The target was an ABC transporter domain-containing protein.

Target sequence: MSDYLINVSFDTRVTKTTRTLEVAESFGLGMDDNQFTLYDNLPVKIDQGDVVYITGQSGSGKSVILRELQRLMKDEGKTVASIDDITFDDDKNVIDQVGKTTAEALSLLSMAGLNDAYLFIRKPSEMSDGQRYRLKIAKLIESGANVWAADEFGAVLDRVTAQAVTSNFQRAARKIGATVMVATTHEDLINALRPGITITKHYKERVKVDYATEG

Starting minibinder sequence: GFKVKVILIGGKTQIQTKEMESDDLETFEFKDPKNKDKSYVVIVDAYNGIINVYTYLTDKKEGTITFLETKQLKLKPVEGQTLTLIIQAN

Modelled complex:
Amino acid sequence: MSDYLINVSFDTRVTKTTRTLEVAESFGLGMDDNQFTLYDNLPVKIDQGDVVYITGQSGSGKSVILRELQRLMKDEGKTVASIDDITFDDDKNVIDQVGKTTAEALSLLSMAGLNDAYLFIRKPSEMSDGQRYRLKIAKLIESGANVWAADEFGAVLDRVTAQAVTSNFQRAARKIGATVMVATTHEDLINALRPGITITKHYKERVKVDYATEG
Amino acid sequence: GFKVKVILIGGKTQIQTKEMESDDLETFEFKDPKNKDKSYVVIVDAYNGIINVYTYLTDKKEGTITFLETKQLKLKPVEGQTLTLIIQAN
């Protein structure tokens, strides 16, 4: 069953303050005395291998949607990895910390969009932000996780690099059959990501879920 | 899709054929016929009508990777077309 119901509530008494009003306005919440309900039975249909794009203004609740979907998928028995949790040894050459063989390493790195041989003998500390992001993609592929999550994807990158890294990310995921969930405030990644599912949350608005129409 | 045929040229001709789709990445590895510690790794990455080919020589004994070649081809592959890639072995 690939239907997910997103339910998130805060079980707290609401004290009207400047900050509680700011939170309520940011997430489109009602102000009542016994509970904040952030999401109430939000249905999302996600099949294995789908690419999900979660977008909206900063502070709108995108990360909450992403986190709850990851929890639901873990409860279903899927292996979930976040690119934000991938680490590597800054003191080892790139080629020495990816894959079990050199040929596997070259394949993983190439699938992630790292094709410059001079990078393979360098350390991650000598790489650009975009190159390090691609190294993380290679580590995700190697991990074999069913579901790849990324919060604030590409936010630290210039926009051309972010689009290229996004294209590498979705291509890699589609080749191995991983489900992708990307959350970002930027809407400029949609063509690079080619999502089948777009979840849009603006503050003070209901969540919109759009399923791509295949041509 | 289209097919990719990889030919090793040198002391011996080695033919490896693999079919791939126009939005795919495939890795070809074959042993150097003259040296069992050496392997050629050819990566063919087809995306948006552009084909990138990366060729490496690996040496298990020396623990080295030698970058041999990068090619970029702008093609519109036709159903059933074969792309032939030639690898120089020494």
């Amino acid at each position: 069953m690939s239907d997910y119901l997103i339910n998130v509530s805060f079980d707290t008494r609401v004290t009207k303050t400047t900050r509680t009003l700011e939170v309520a306005e940011s997430f489109g919440l009602g102000m009542d005395d016994n509970q904040f309900t952030l999401y109430d039975n939000l249905p999302v249909k996600i099949d294995q291998g789908d690419v999900v794009y979660i977008t909206g203004q900063s502070g709108s609740g995108k990360s909450v949607i992403l986190r709850e979907l990851q929890r639901l998928m873990k409860d279903e028995g899927k292996t979930v990895a976040s690119i934000d949790d991938i680490t590597f040894d800054d003191d080892k050459n790139v080629i020495d910390q990816v894959g079990k063989t050199t040929a596997e390493a070259l394949s993983l790195l190439s699938m992630a969009g790292l094709n410059d041989a001079y990078l393979f003998i360098r350390k991650p500390s000598e790489m650009s932000d975009g190159q390090r992001y691609r190294l993380k993609i290679a580590k995700l592929i190697e991990s074999g996780a069913n579901v790849w999550a990324a919060d604030e994807f590409g936010a630290v990158l210039d926009r051309v690099t972010a689009q290229a890294v996004t294209s590498n990310f979705q291509r890699a995921a589609r080749k191995i059959g991983a489900t992708v969930m990307v959350a970002t405030t930027h809407e400029d990644l949609i063509n690079a990501l080619r999502p089948g599912i777009t979840i849009t949350k603006h503050y003070k608005e209901r969540v919109k879920v759009d399923y791509a129409t295949e041509g | 899709g289209f097919k990719v045929k990889v030919i090793l040229i040198g002391g011996k001709t080695q033919i490896q054929t693999k079919e791939m789709e126009s939005d795919d990445l495939e890795t070809f590895e074959f042993k150097d016929p003259k040296n069992k510690d050496k392997s050629y790794v050819v990566i063919v990455d087809a995306y948006n009508g552009i084909i990138n080919v990366y060729t490496y020589l690996t040496d298990k004994k020396e623990g080295t990777i030698t970058f041999l070649e990068t090619k970029q081809l702008k093609l519109k592959p036709v159903e059933g077309q074969t792309l032939t890639l030639i690898i120089q072995a020494n």

All structures and binding effects described here were predicted by computation, and none was measured.

The first mutant, Y56F, had weaker predicted binding than the starting design. On binder strand 5, Tyr56 had rested against target Leu106, Ala117 and Phe120 and hydrogen-bonded to the backbone of target Asn115. The mutant could not be placed reliably on the target. Since phenylalanine keeps the ring but lacks the hydroxyl, that hydrogen bond probably mattered in this pose.

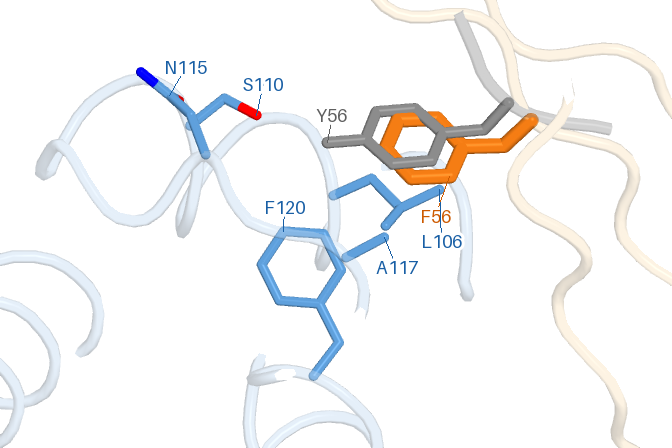
Y56F near target Leu106, Asn115, Ala117 and Phe120, with the old side chain gray, the new one orange and target residues blue. The close-ups each come from a single predicted structure, whose polar contacts are dashed; the discussion ignores those that don't recur across predictions.

D24P, in a binder loop, was expected to hurt binding. Asp24 had formed a salt bridge with target Lys175, and no dependable complex emerged with proline. Either the missing charge or the more constrained backbone could have been responsible.

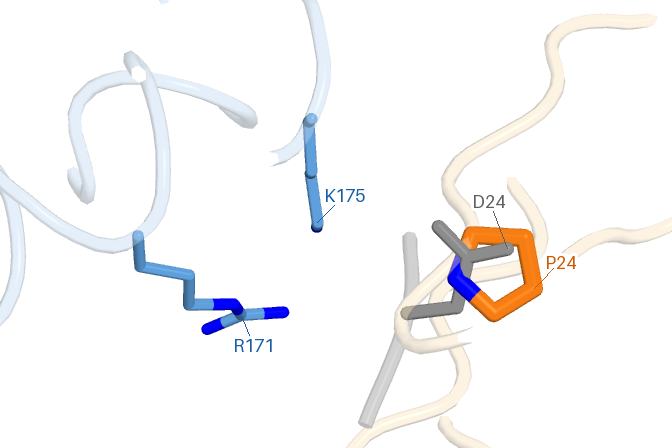
D24P with target Arg171 and Lys175.

With Y56K, predicted binding was weaker and the binder's placement uncertain. A flexible, charged lysine was presumably a poor substitute for an aromatic ring against the nonpolar target residues Leu106, Ala117 and Phe120. The starting sequence remained the working design.

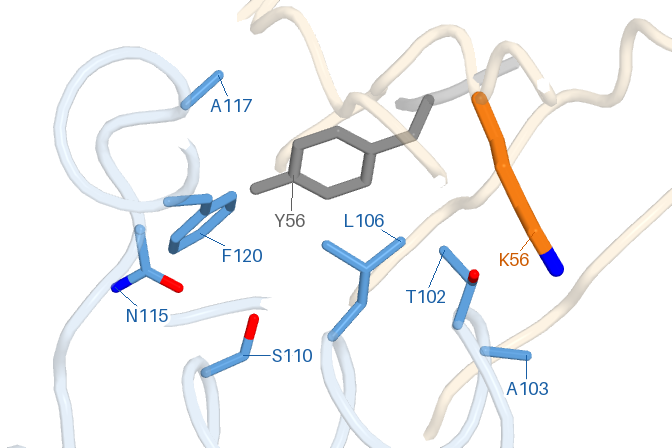
Y56K overlaid on the earlier design's pose, near target Leu106, Asn115, Ala117 and Phe120.

E21K strengthened predicted binding and entered the working design. This substitution reversed the charge at a binder loop position, but neither glutamate nor lysine touched the target consistently, so the contacts did not explain the gain.

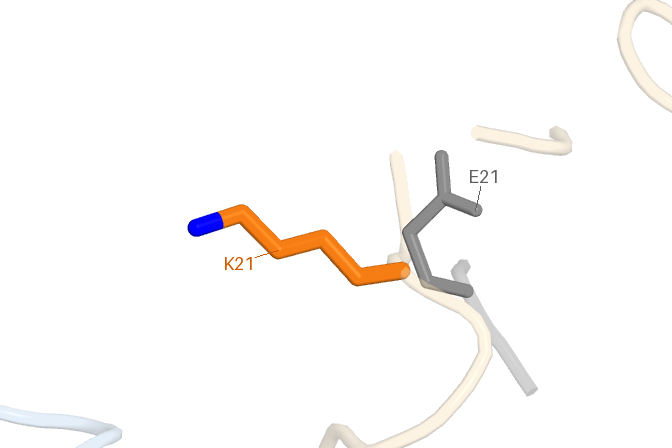
E21K, with no target residue near enough to draw.

The next mutant combined Q81K, in a loop, with I86T, on strand 7. The pair was expected to help, and both substitutions were carried forward. One added a positive charge and the other made a hydrophobic side chain smaller and more polar. Neither position had a lasting target contact before or after, leaving the cause, and each substitution's share, unknown.

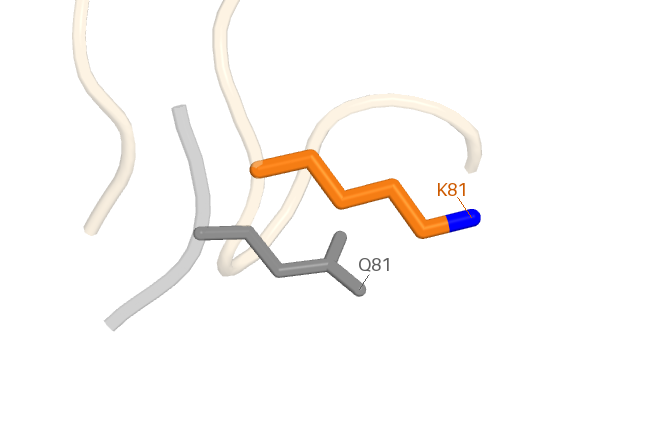
Q81K, with no target residue within drawing range.

Together, D23Y and D45I made predicted binding much weaker. Binder Asp23, in a loop, and Asp45, on strand 4, had each formed a salt bridge with target Arg171. Their uncharged replacements could not offer that pairing, which may explain why no reliable pose was found. This mutant alone could not separate the two effects.

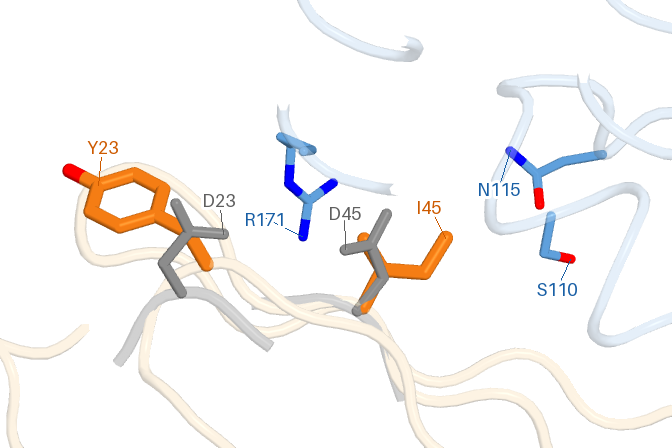
D23Y and D45I overlaid on the earlier design's pose, with target Ser110, Asn115 and Arg171.

On its own, D23Y weakened predicted binding relative to the working design. Tyrosine gave up the salt bridge to target Arg171 and found no stable contact in exchange. The backbone hydrogen bond between binder Ala46 and that arginine also disappeared, suggesting that the disturbance spread beyond the substituted residue.

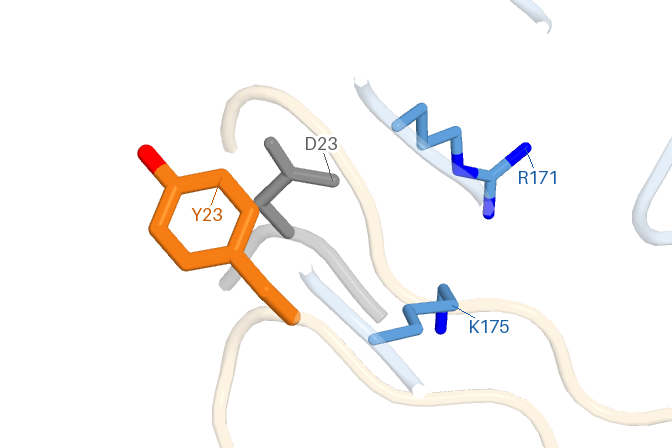
D23Y with target Arg171 and Lys175.

D45A caused a large drop in predicted binding. Trimming binder Asp45 to a methyl side chain removed the carboxylate that had paired with target Arg171, and the complex became uncertain. Both mutants lacking Asp45 had fared very poorly, which pointed to this salt bridge as an anchor.

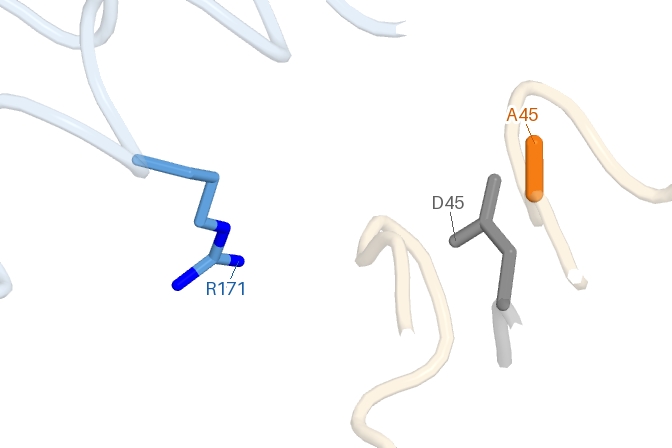
D45A with target Arg171.

The double substitution L25P and A46V was expected to hurt greatly, and it gave no trustworthy pose. On binder strand 3, Leu25 had lain against target Ser110 and Met111 and made a backbone hydrogen bond to Lys175. Binder Ala46, in a loop, had made one to target Arg171. Proline lacks an amide hydrogen and may have distorted the strand, while branched valine may have crowded the loop, but neither was tested alone.

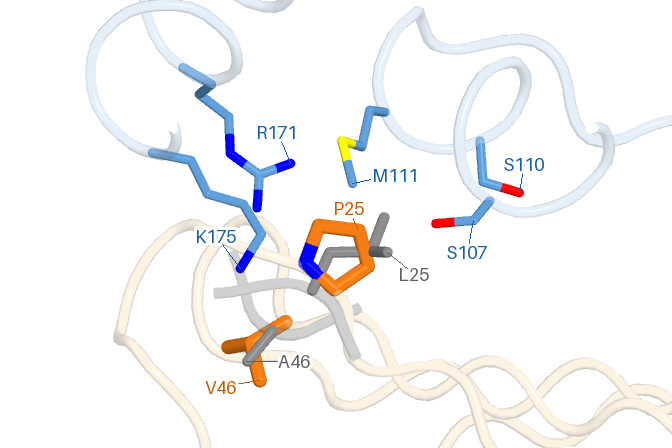
L25P and A46V overlaid on the earlier design's pose, near target Ser110, Met111, Arg171 and Lys175.

Y47L gave much stronger predicted binding and joined E21K, Q81K and I86T in the working design. In its binder loop, Tyr47 had hydrogen-bonded to target Ser167 and leaned on Arg171. Leucine kept only the arginine contact, and the pose shifted. Binder Asn48 gained a hydrogen bond to target Asn168, binder Leu25 reached target Arg171, and binder Asp23 exchanged its salt bridge with that arginine for a backbone hydrogen bond. Binder Ala46 lost its bond to the arginine, and binder Thr27 lost its packing against target Ser107. The smaller side chain may have let the whole binder settle into a better fit.

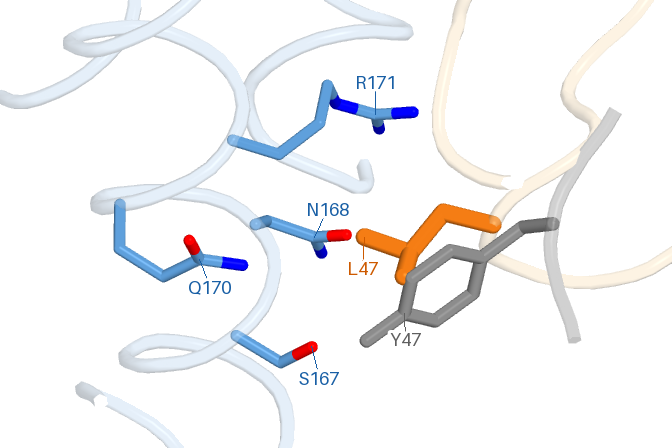
Y47L with target Ser167, Asn168, Gln170 and Arg171.

Made in this new working design, I43Y sharply weakened predicted binding. Ile43, on binder strand 4, had sat against target Leu106 and Ser110. Tyrosine left Leu106, touched target Ser110 and Asn115, and hydrogen-bonded to the Ser110 backbone. Other contacts appeared, including a salt bridge from binder Asp23 to target Arg194, but binder Leu25 parted from target Ser110 and binder Asn48 from target Asn168. The ring was probably too bulky to fit without displacing useful interactions.

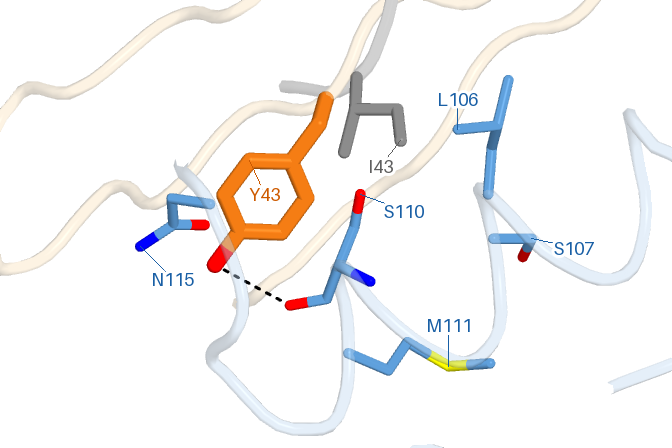
I43Y among target Leu106, Ser107, Ser110, Met111 and Asn115.

For Y54S, predicted binding was far weaker. In the shifted pose, Tyr54 on binder strand 5 had taken over the former role of Tyr56, covering target Leu106, Ala117 and Phe120 and bonding to the Asn115 backbone. The mutant had no well-defined placement. Serine retained a hydroxyl, but likely lacked both the reach and the nonpolar surface this site required.

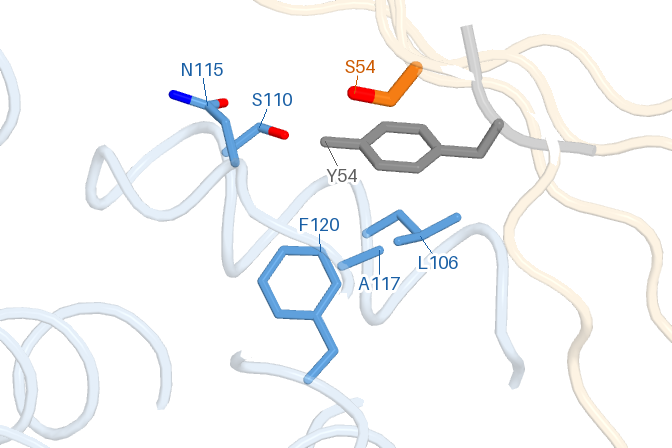
Y54S overlaid on the earlier design's pose, near target Leu106, Asn115, Ala117 and Phe120.

Y56L was expected to hurt binding substantially. Binder Tyr56 by then rested on target Thr102, whereas leucine only grazed Thr102 and Leu106. Binder Ile43 picked up target Ser107, but binder Asp23 and Leu25 lost their contacts with target Arg171, and binder Glu26 lost its salt bridge to target Lys175. A flat ring here may have steadied the wider interface in a way that a branched side chain could not.

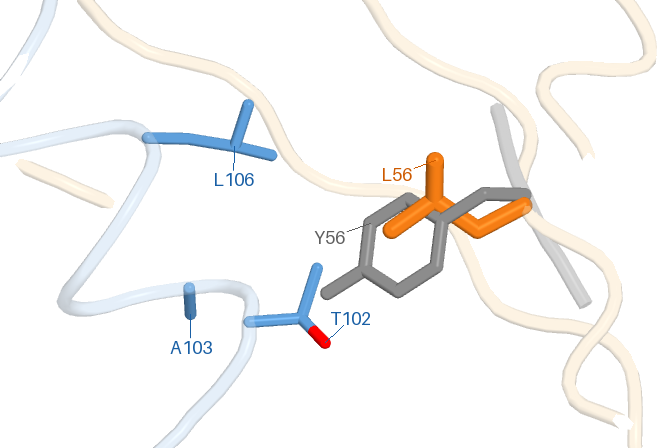
Y56L with target Thr102, Ala103 and Leu106.

A mutant carrying V41Y on strand 4 and N52L on strand 5 was predicted to bind much more weakly. Tyr41 kept valine's contacts with target Ala103 and Leu106 and added a hydrogen bond to the Ala103 backbone. Leu52 still touched target Asn115 but could not make asparagine's hydrogen bond to it. Binder Thr27 also lost its bond to target Ser107, and binder Glu29 its contact with target Ala103. Added bulk at position 41, lost polarity at 52, or both could have been the cause.

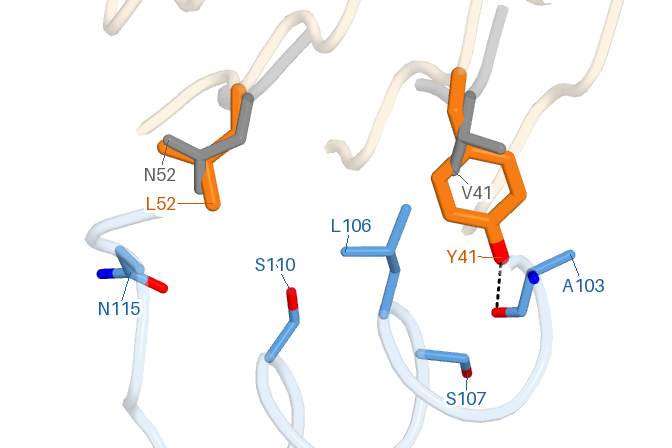
V41Y and N52L with target Ala103, Leu106, Ser107, Ser110 and Asn115.

Y56H left predicted binding essentially unchanged, and the working design kept its tyrosine. Histidine lay against target Thr102 just as tyrosine had. Set beside the leucine result, this suggested that in the shifted pose an aromatic ring mattered more at binder position 56 than tyrosine's hydroxyl did.

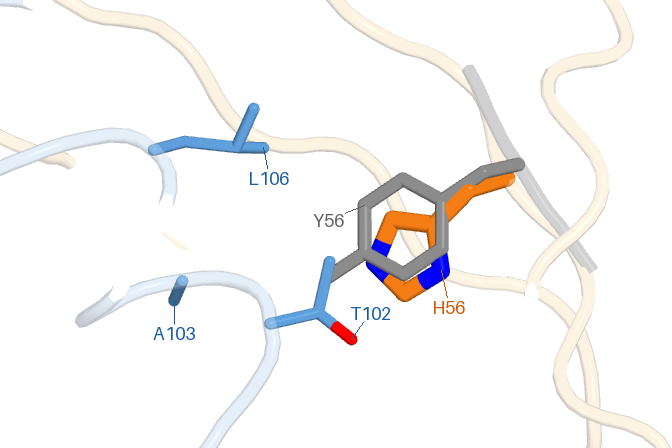
Y56H with target Thr102, Ala103 and Leu106.

With N48D, predicted binding fell steeply. Asn48, in a binder loop, had hydrogen-bonded to target Asn168, while aspartate bonded to Ser167 instead. Binder Asp23 and Leu25 lost contact with target Arg171, and binder Asn52 lost its hydrogen bond to target Asn115. New links from binder Asp23, Ala46 and Tyr54 to target Arg194, Arg171 and Asn115, respectively, did not compensate. Replacing a neutral amide with a charged group unable to donate a hydrogen bond may have drawn the binder into a poorer arrangement.

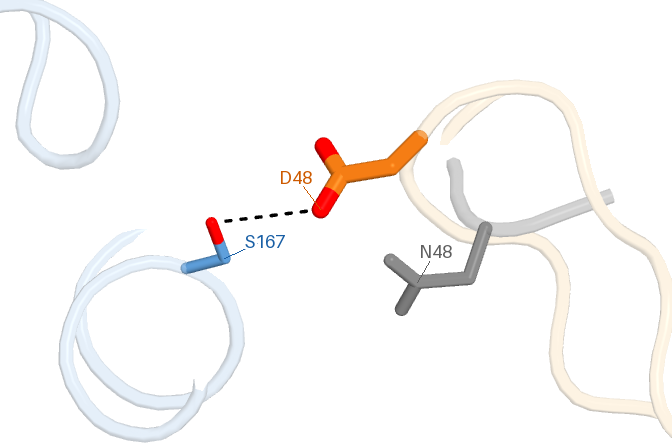
N48D with target Ser167, showing the previous binder overlaid on the new pose.

The best design overall carried E21K, Y47L, Q81K and I86T. Its predicted binding was much stronger than that of the starting design, and its interface was modelled with confidence.

Final sequence: GFKVKVILIGGKTQIQTKEMKSDDLETFEFKDPKNKDKSYVVIVDALNGIINVYTYLTDKKEGTITFLETKQLKLKPVEGKTLTLTIQAN

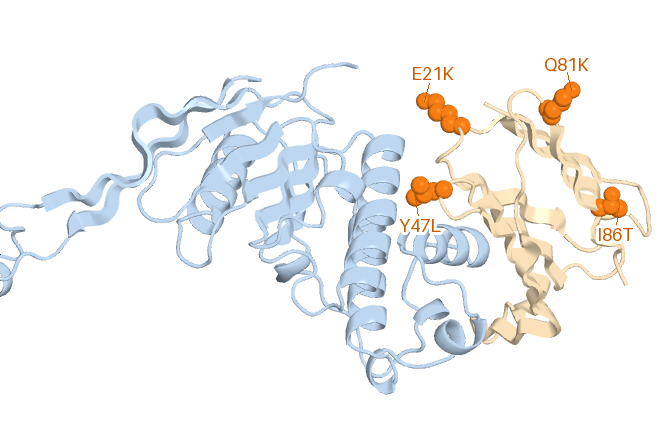
The whole final complex, with the target pale blue, the binder pale orange and side chains that differ from the start as orange spheres.

The predictions favored a binder that covered the target's nonpolar helical surface and met its basic residues with acidic ones. Compact hydrophobic side chains at binder Val41 and Ile43 lay over target Leu106, while aromatic binder Tyr54 and Phe67 covered target Leu106, Ala117 and Phe120, with Tyr54 also bonding to the Asn115 backbone. Binder position 56 suited a ring, either tyrosine or histidine, against target Thr102. Target Arg171 was best served by a carboxylate at binder position 45 and leucines at 25 and 47, and target Lys175 paired with binder Asp24 and Glu26. Neutral amides at binder Asn48 and Asn52 supplied hydrogen bonds to target Asn168 and Asn115. Away from the interface, E21K and the Q81K and I86T pair were favored for reasons the contacts did not reveal.

The predictions disfavored removing the binder's Asp45, placing tyrosine at 23 or 43 or proline at 24, stripping the ring from 54 or 56, and making 48 acidic. L25P with A46V, and V41Y with N52L, were disfavored as pairs. A new hydrogen bond or salt bridge was no guarantee of stronger predicted binding when it came at the expense of contacts elsewhere.